Minibinder Recognition of a TetR Family Regulator

The target was a TetR family transcriptional regulator from Desulfoluna.

Target sequence: MRPKDETKREAILNAAMVLINNLGLAHTSMSKIAREAGVSPATIYIYFENKDHLLLTLYIEVKREMSRAILDSLDDELDIRDAFRLMWENLYAYYLAYPDHFVFAEQFCNAPIADAVEEEEAKGFFAPFTHLIERGQKEGVLKQVPMELLVAFAFHPLTQLAKQHVKDGIAMDDDGLEAAFSCAWDAVAAPEA

Starting binder sequence: MRREFRRAIRRLTALLPEVRKNPSDYVSVMVIIFLLREIIESEDPESAEEYARLATSYAEKLLGKDIPPELREALEAVLRLLDRFEERLRRRR

Predicted starting complex, target first:
């Protein structure tokens, strides 16, 4: 059940997402967002103090949704490789379903406002992911390198694979998907002990 | 219609262990599940219509493959549901 205030708030956030994807972050203003959302200029400021507040809110919402997608169907009984593959496939499906989310997130991370994001809040959404990676390192299955590097080599390239699937017609059939996962896994798996 | 979408999601989710044996089928079904969830959560008819069109596209592509009968039946039900949903959106314009 959503209050009336929540409906207008959601419309404003959705309008911002549309405009950022179409115009870019720099060319998206509070007045344009209000017009796109079908609310008055005064109304948008009831919900959001300024553009930065709106963008931070949207980013947190995107990270929350991304974490839900990545962690979907994750089972504590899966071995590390199977759990890693599940999360990897889920993230790929997420990017295919929501290309506008990663377009926004990339622009947001490159803007000065990104320095204001509270690391602890975002880390909370991804705690099961973090714990799984730490377990994989403790068990000697994953490389003993900073987690940020594991994420960078295994998960970040999925944005480009999703873009290529849509734009260039590069097929991710079963063979392509297996090859892509093999590359991602080889990047993070500990050398044969 | 939200209850029908939730039922469709549960039906597809129950099939995931078998579907996951084929990674590309798994990815396609997960895309459909994510889009159906978004349709339930969406307050914006234009966004919901776009999610429905994309979900339809993925379901139709998957139905063009040799897939298990249980998955085929579930996807055909999803297409009928999406078609009714899109028709309701057109009537509200």
């Amino acid at each position: 059940m959503r209050p009336k205030d929540e409906t207008k708030r959601e419309a404003i956030l959705n309008a911002a997402m549309v405009l950022i994807n179409n115009l870019g972050l720099a060319h998206t203003s509070m007045s344009k967002i209000a017009r796109e959302a079908g609310v008055s200029p005064a109304t948008i400021y009831i919900y959001f103090e300024n553009k930065d507040h709106l963008l931070l809110t949207l980013y947190i919402e995107v990270k929350r949704e991304m974490s839900r997608a990545i962690l979907d169907s994750l089972d504590d009984e899966l071995d590390i490789r199977d759990a890693f593959r599940l999360m990897w496939e889920n993230l790929y499906a997420y990017y295919l379903a929501y290309p506008d989310h990663f377009v926004f997130a990339e622009q947001f991370c490159n803007a000065p406002i990104a320095d204001a994001v509270e690391e602890e809040e975002a880390k909370g959404f991804f705690a099961p992911f973090t714990h799984l990676i730490e377990r994989g390192q403790k068990e000697g299955v994953l490389k003993q390198v900073p987690m940020e590097l594991l994420v960078a080599f295994a998960f970040h390239p999925l944005t480009q694979l999703a873009k290529q699937h849509v734009k260039d017609g590069i097929a991710m059939d079963d063979d392509g998907l297996e090859a892509a996962f093999s590359c991602a896994w080889d990047a993070v798996a500990a050398p044969e002990a | 219609m939200r209850r029908e979408f939730r039922r469709a999601i549960r039906r597809l989710t129950a099939l995931l262990p078998e579907v996951r044996k084929n990674p590309s089928d798994y990815v396609s079904v997960m895309v459909i599940i994510f889009l159906l969830r978004e349709i339930i959560e969406s307050e914006d008819p234009e966004s919901a219509e776009e999610y429905a069109r994309l979900a339809t596209s993925y379901a139709e592509k998957l139905l063009g493959k040799d897939i298990p009968p249980e998955l085929r039946e579930a996807l055909e039900a999803v297409l009928r549901l999406l078609d009714r949903f899109e028709e309701r959106l057109r009537r509200r314009r």

All structures and binding outcomes described here came from computer models, not from measurement.

Design 1. The binder swaps Asn22Asp + Tyr26Met were predicted to diminish binding severely. Asn22 had hydrogen-bonded to target Asp174, while Tyr26 had rested against target Leu86 and Glu89 and hydrogen-bonded to Asn90. The variant could not be placed reliably, so its contacts were unknown. Setting one carboxylate beside another and removing the tyrosine's ring and hydroxyl were both plausible costs. The starting binder remained the incumbent, the best design so far.

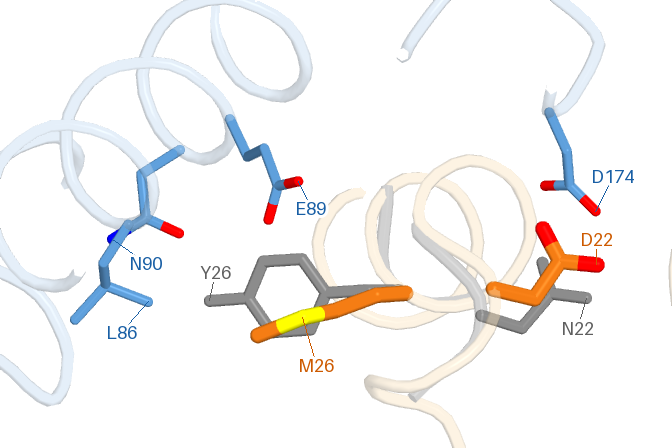
Tyr26Met and Asn22Asp laid onto the earlier pose near target Leu86, Glu89, Asn90 and Asp174, with old side chains gray, new ones orange and target residues blue. These views use one predicted model apiece and draw its polar contacts as dashes; the text counts only contacts that most of the models share.

Design 2. With Asn22Arg + Asp44Val, the modelled interface improved. In the loop after the binder's second helix, Asp44 had only grazed target Asn14, whereas Val44 nestled against target Glu10 and Ala11. A small nonpolar group probably suited this spot better than an acid near Glu10. Arg22 brought a complementary charge toward target Asp174, though it made only marginal contact in place of the old hydrogen bond. Both swaps were carried forward.

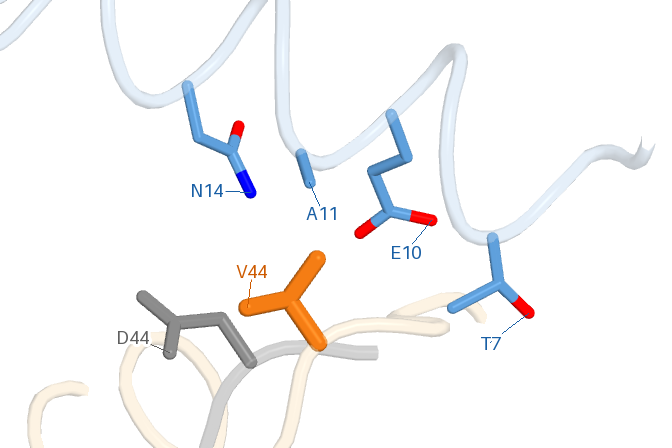
Asp44Val beside target Thr7, Glu10, Ala11 and Asn14.

Design 3. Arg22Asn + Val44Gly was expected to hurt considerably. Binder residue 22 stayed at the fringe of target Asp174 either way, but glycine gave up the valine's packing against target Glu10 and Ala11. Neighboring binder Glu43 also lost its backbone hydrogen bond to Glu10, suggesting that a more flexible loop without its nonpolar anchor sat poorly. The incumbent stood.

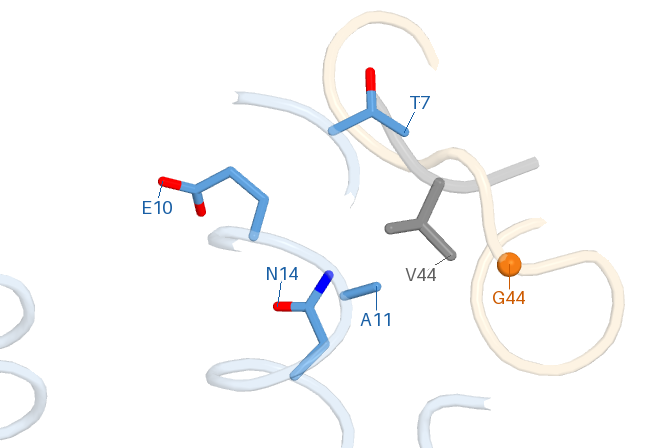
Val44Gly with target Thr7, Glu10, Ala11 and Asn14.

Design 4. The combination Asp25Ser + Leu36Ile + Glu43His was predicted to stabilize the complex. Binder Glu43 had lain close to the like charge of target Glu10. His43 kept the backbone hydrogen bond to that residue, bonded to it through the side chain too, and leaned against target Glu6 and Thr7. Relief of repulsion was a likely benefit, and Ser25 also removed an acid near target Asp174. Position 36 made no lasting contact before or after. All three swaps entered the incumbent.

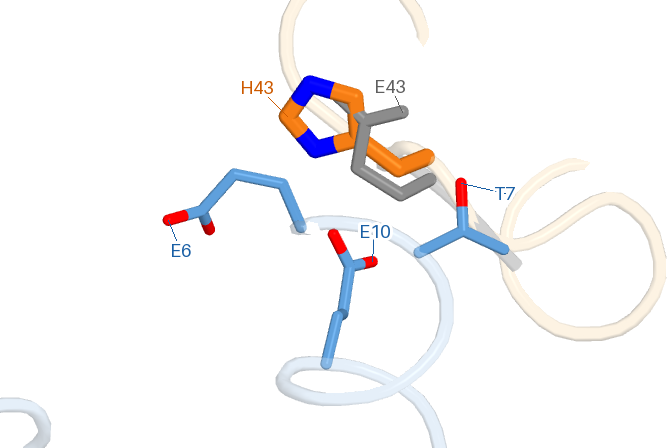
Glu43His next to target Glu6, Thr7 and Glu10.

Design 5. After Met30Ile + Ser47Ile + Val78Ala, the modelled interface deteriorated sharply. The binder adopted another pose, with Ile30 against target His53 and Leu56, whereas Met30 had lain against Asp72. Ile47 lost the serine's hydrogen bond to target Asn14, and binder position 78 remained off the interface. With the whole binder displaced, no single swap could be blamed, and none was kept.

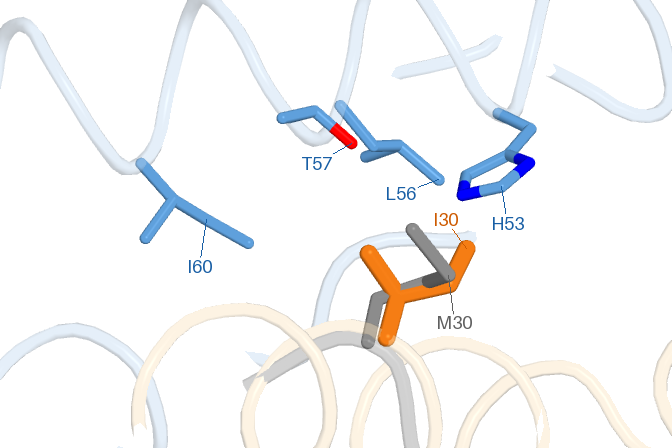
Met30Ile near target His53, Leu56, Thr57 and Ile60, with the old binder laid onto the new pose.

Design 6. His43Arg + Val44Asp + Leu54Arg was predicted to diminish binding. Arg43 retained the packing and backbone bond of His43 but not its side-chain bond to target Glu10. Asp44 traded nonpolar contact for a hydrogen bond to target Asn14. Arg54, in the binder's third helix, bonded to the backbone of target Leu96 and Ala97, which the leucine had only brushed. These new bonds apparently did not repay the lost contacts and the return of an acid near Glu10. The incumbent was retained.

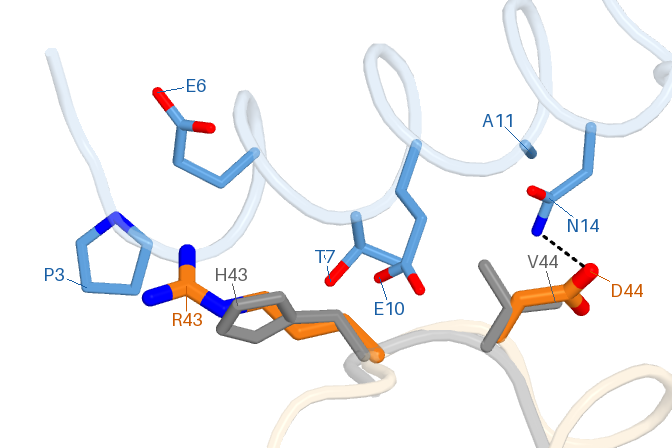
His43Arg and Val44Asp among target Pro3, Glu6, Thr7, Glu10, Ala11 and Asn14.

Design 7. A large predicted loss of binding followed Met30Ile + Val31Ala + Leu35Asn, all in the binder's second helix. Ile30 met target Ala93 instead of Asp72. Val31 had covered target Ala93, Leu96 and Ala97, but alanine reached only Ala97. Asn35 stayed against Ala97, as the leucine had, and added a bond to its backbone. Smaller and more polar side chains probably matched this nonpolar patch poorly. The swaps were discarded.

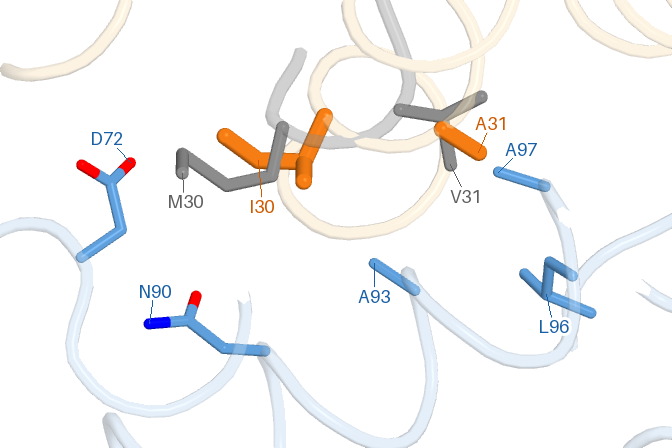
Val31Ala and Met30Ile facing target Asp72, Asn90, Ala93, Leu96 and Ala97.

Design 8. Arg37Phe + Val44Ser was predicted to destabilize the complex greatly. Neither new side chain held a steady contact. The salt bridge from binder Arg37 to target Asp72 disappeared, as did the valine's packing against target Glu10 and Ala11. Binder Glu41 also lost its salt bridge to target Arg68, and binder Met30 left Asp72. Damage at two separate sites may have explained the size of the drop. The incumbent held.

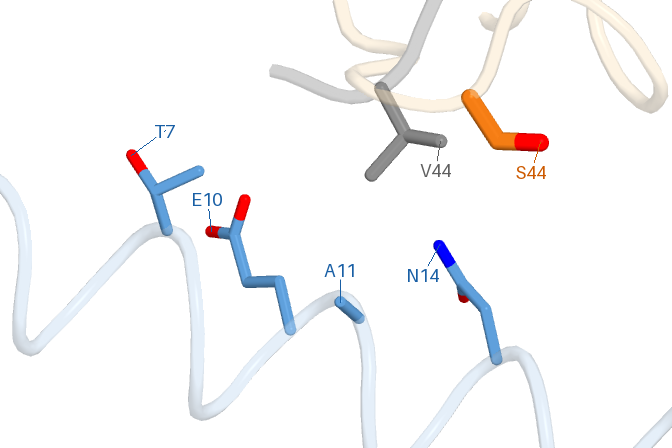
Val44Ser alongside target Thr7, Glu10, Ala11 and Asn14.

Design 9. Ser24Pro + Leu54Phe was expected to hurt. Near the start of the binder's second helix, Ser24 had hydrogen-bonded to target Asp174 through both backbone and side chain. Proline has neither an amide hydrogen nor a hydroxyl, and it merely rested against target Asp174 and Leu177, a likely reason for the decline. Phe54 lost the leucine's faint contact with target Leu96 and Ala97. Neither swap was adopted.

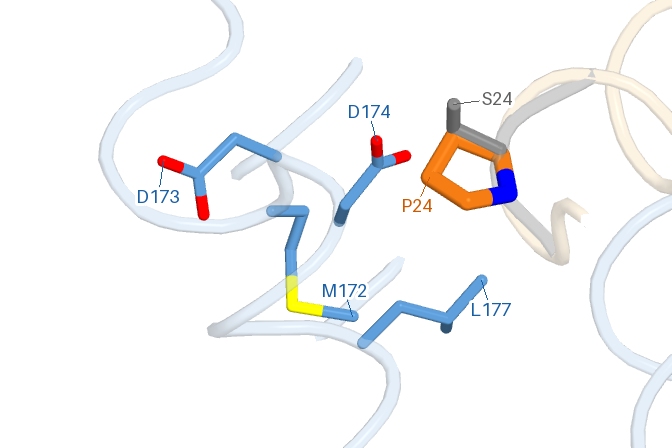
Ser24Pro by target Met172, Asp173, Asp174 and Leu177.

Design 10. The modelled interface deteriorated with Met30Leu + Glu41Asn + Tyr58Asp. Leu30 settled against target Asn90 and Ala93 rather than Asp72. Neutral Asn41 escaped the like charge of target Glu65 but forfeited the salt bridge to Arg68, while Asp58 lost the tyrosine's light touch on target Leu96 and His165. The lost ion pair and the shift at position 30 were both possible causes. The incumbent was unchanged.

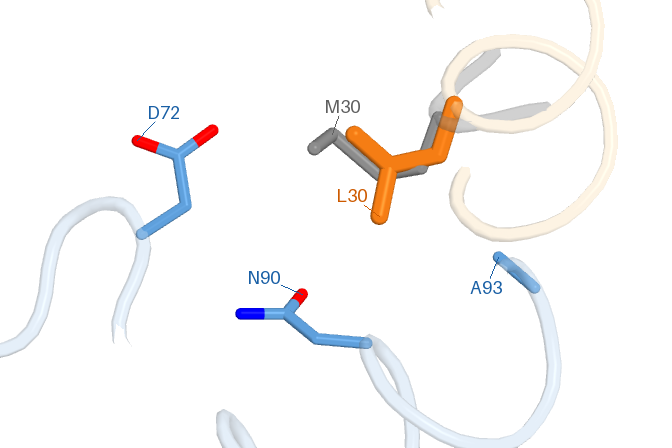
Met30Leu with target Asp72, Asn90 and Ala93.

Design 11. For Met30Asn + Leu35Gln, the prediction was diminished binding. Asn30 left target Asp72 and only skimmed Asn90 and Ala93, and Gln35 loosened the leucine's contact with target Ala97. Binder Arg37 also lost its salt bridge to target Asp72. The amides seemed to be poor substitutes for nonpolar side chains here, and they were dropped.

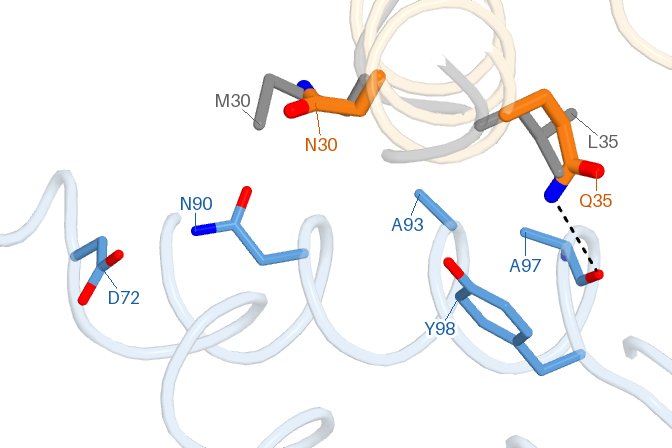
Met30Asn and Leu35Gln opposite target Asp72, Asn90, Ala93, Ala97 and Tyr98.

Design 12. Pro23Trp + Leu54Phe was predicted to destabilize the complex markedly. Pro23 had sat against target Asp174, Leu177 and Glu178. Tryptophan spread farther, reaching target Arg85, Glu89 and Phe181, and made a backbone bond to Asp174, while Phe54 met target Ala97. Although binder Arg37 and Tyr51 lost packing elsewhere, the contacts did not readily explain so large a decline. Proline's rigidity at the start of the helix may have mattered. The incumbent stayed.

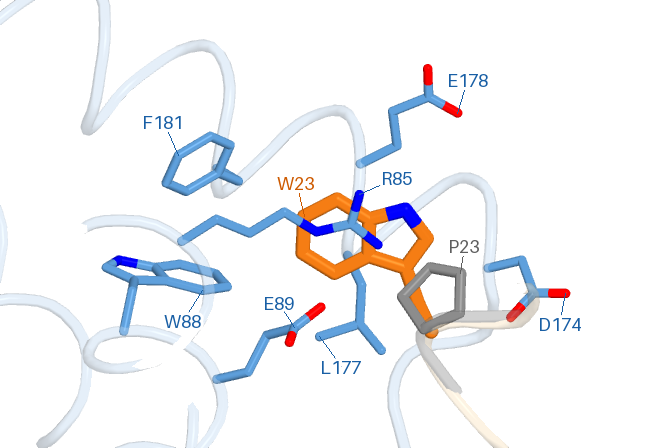
Pro23Trp amid target Arg85, Trp88, Glu89, Asp174, Leu177, Glu178 and Phe181.

Design 13. Met30Ile + Leu35Asn was expected to hurt badly. Ile30 again exchanged target Asp72 for Ala93, and Asn35 scarcely reached target Ala97. This was design 7 with Val31 intact, so a large loss did not require shrinking the valine. Every replacement of Met30 had forfeited the Asp72 contact, hinting that its long, flexible chain was useful, although it was never changed alone. The pair was rejected.

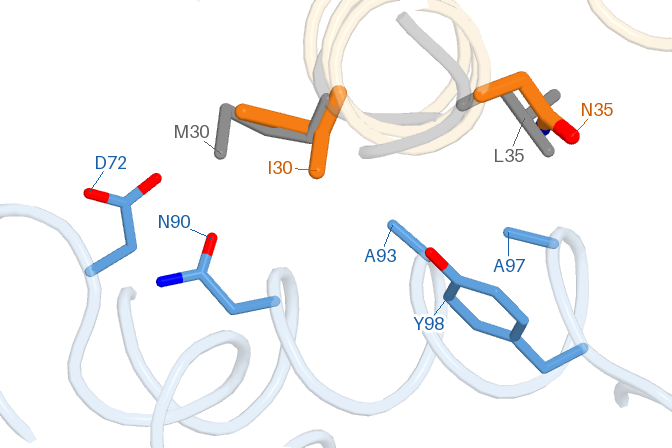
Met30Ile and Leu35Asn near target Asp72, Asn90, Ala93, Ala97 and Tyr98.

Design 14. The swaps Glu38Ser + Ser47Ile + Tyr58His were predicted to boost binding. Glu38 had lain against target Tyr98, near the like charge of Glu65. Serine removed that presumed repulsion and hydrogen-bonded to Tyr98. Ile47 exchanged a hydrogen bond to target Asn14 for packing against Glu10 and Asn14, extending the nonpolar contact beside binder Val44. His58 remained peripheral, just reaching target Leu96. Ser47Ile had also appeared in design 5, so its value may have depended on its companions. This design became the incumbent.

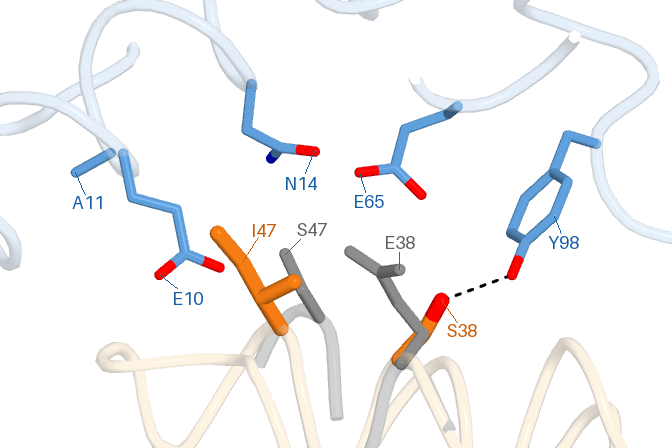
Ser47Ile and Glu38Ser with target Glu10, Ala11, Asn14, Glu65 and Tyr98.

Design 15. With Phe34Gly + Arg37Lys + Lys61Ile, the modelled interface deteriorated drastically. Phe34 had fitted among target Ala69, Ala93, Tyr94, Ala97 and Tyr98. Glycine, which also tends to weaken helices, barely reached the last two. Lys37 kept the positive charge but not the salt bridge to target Asp72, and binder position 61 made no steady contact either way. Loss of the aromatic anchor was the likeliest cause, though it was not isolated. The incumbent survived.

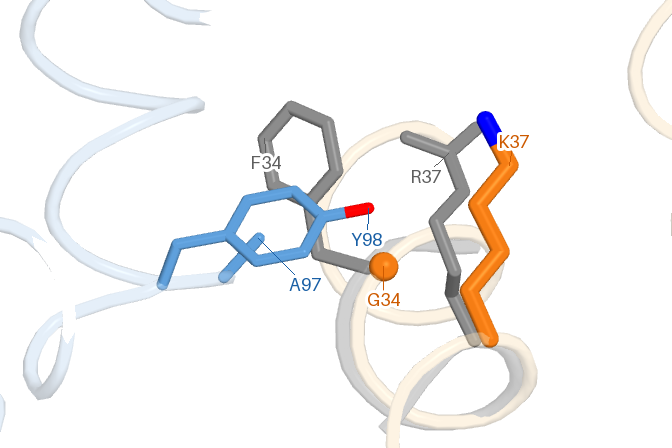
Phe34Gly and Arg37Lys near target Ala97 and Tyr98, with the old binder laid onto the new pose.

Design 14 was the best overall, with a confidently modelled interface and far better predicted binding than the start. It carried Asn22Arg + Asp25Ser + Leu36Ile + Glu38Ser + Glu43His + Val44 in place of Asp44 + Ser47Ile + Tyr58His.

Final binder sequence: MRREFRRAIRRLTALLPEVRKRPSSYVSVMVIIFLIRSIIESHVPEIAEEYARLATSHAEKLLGKDIPPELREALEAVLRLLDRFEERLRRRR

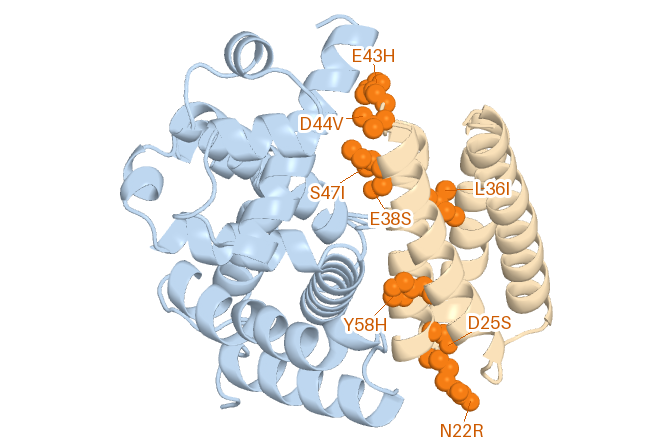
The final complex, with the target pale blue, the binder pale orange and side chains that differ from the start as orange spheres.

Because swaps always came in groups, preferences at single positions remained inferences. The predictions favored a nonpolar core on the binder's second helix: aromatic Phe34 between target Ala69 and Tyr98, Val27, Val31 and Leu35 along the target surface from Tyr92 to Ala97, and flexible Met30 reaching target Asp72. At one end, they favored keeping binder Pro23, with Arg22 and the hydrogen-bond donor Ser24 engaging target Asp174, and Tyr26 bonding to target Asn90. Salt bridges lined the edges, from binder Arg20, Arg37 and Glu41 to target Glu89, Asp72 and Arg68, respectively. At the other end, the favored binder residues were a small, neutral Ser38 beside target Tyr98, and His43 with nonpolar Val44 and Ile47 against the target helix running from Glu6 to Asn14.

The predictions disfavored designs with acids at binder positions 22, 38, 43 or 44, near the target's own carboxylates. They also went against replacing Met30, putting amides at 35, placing glycine or serine at 44, and removing the Phe34 ring. Extra bulk at 23 or 54 brought no predicted reward, even where it added contacts.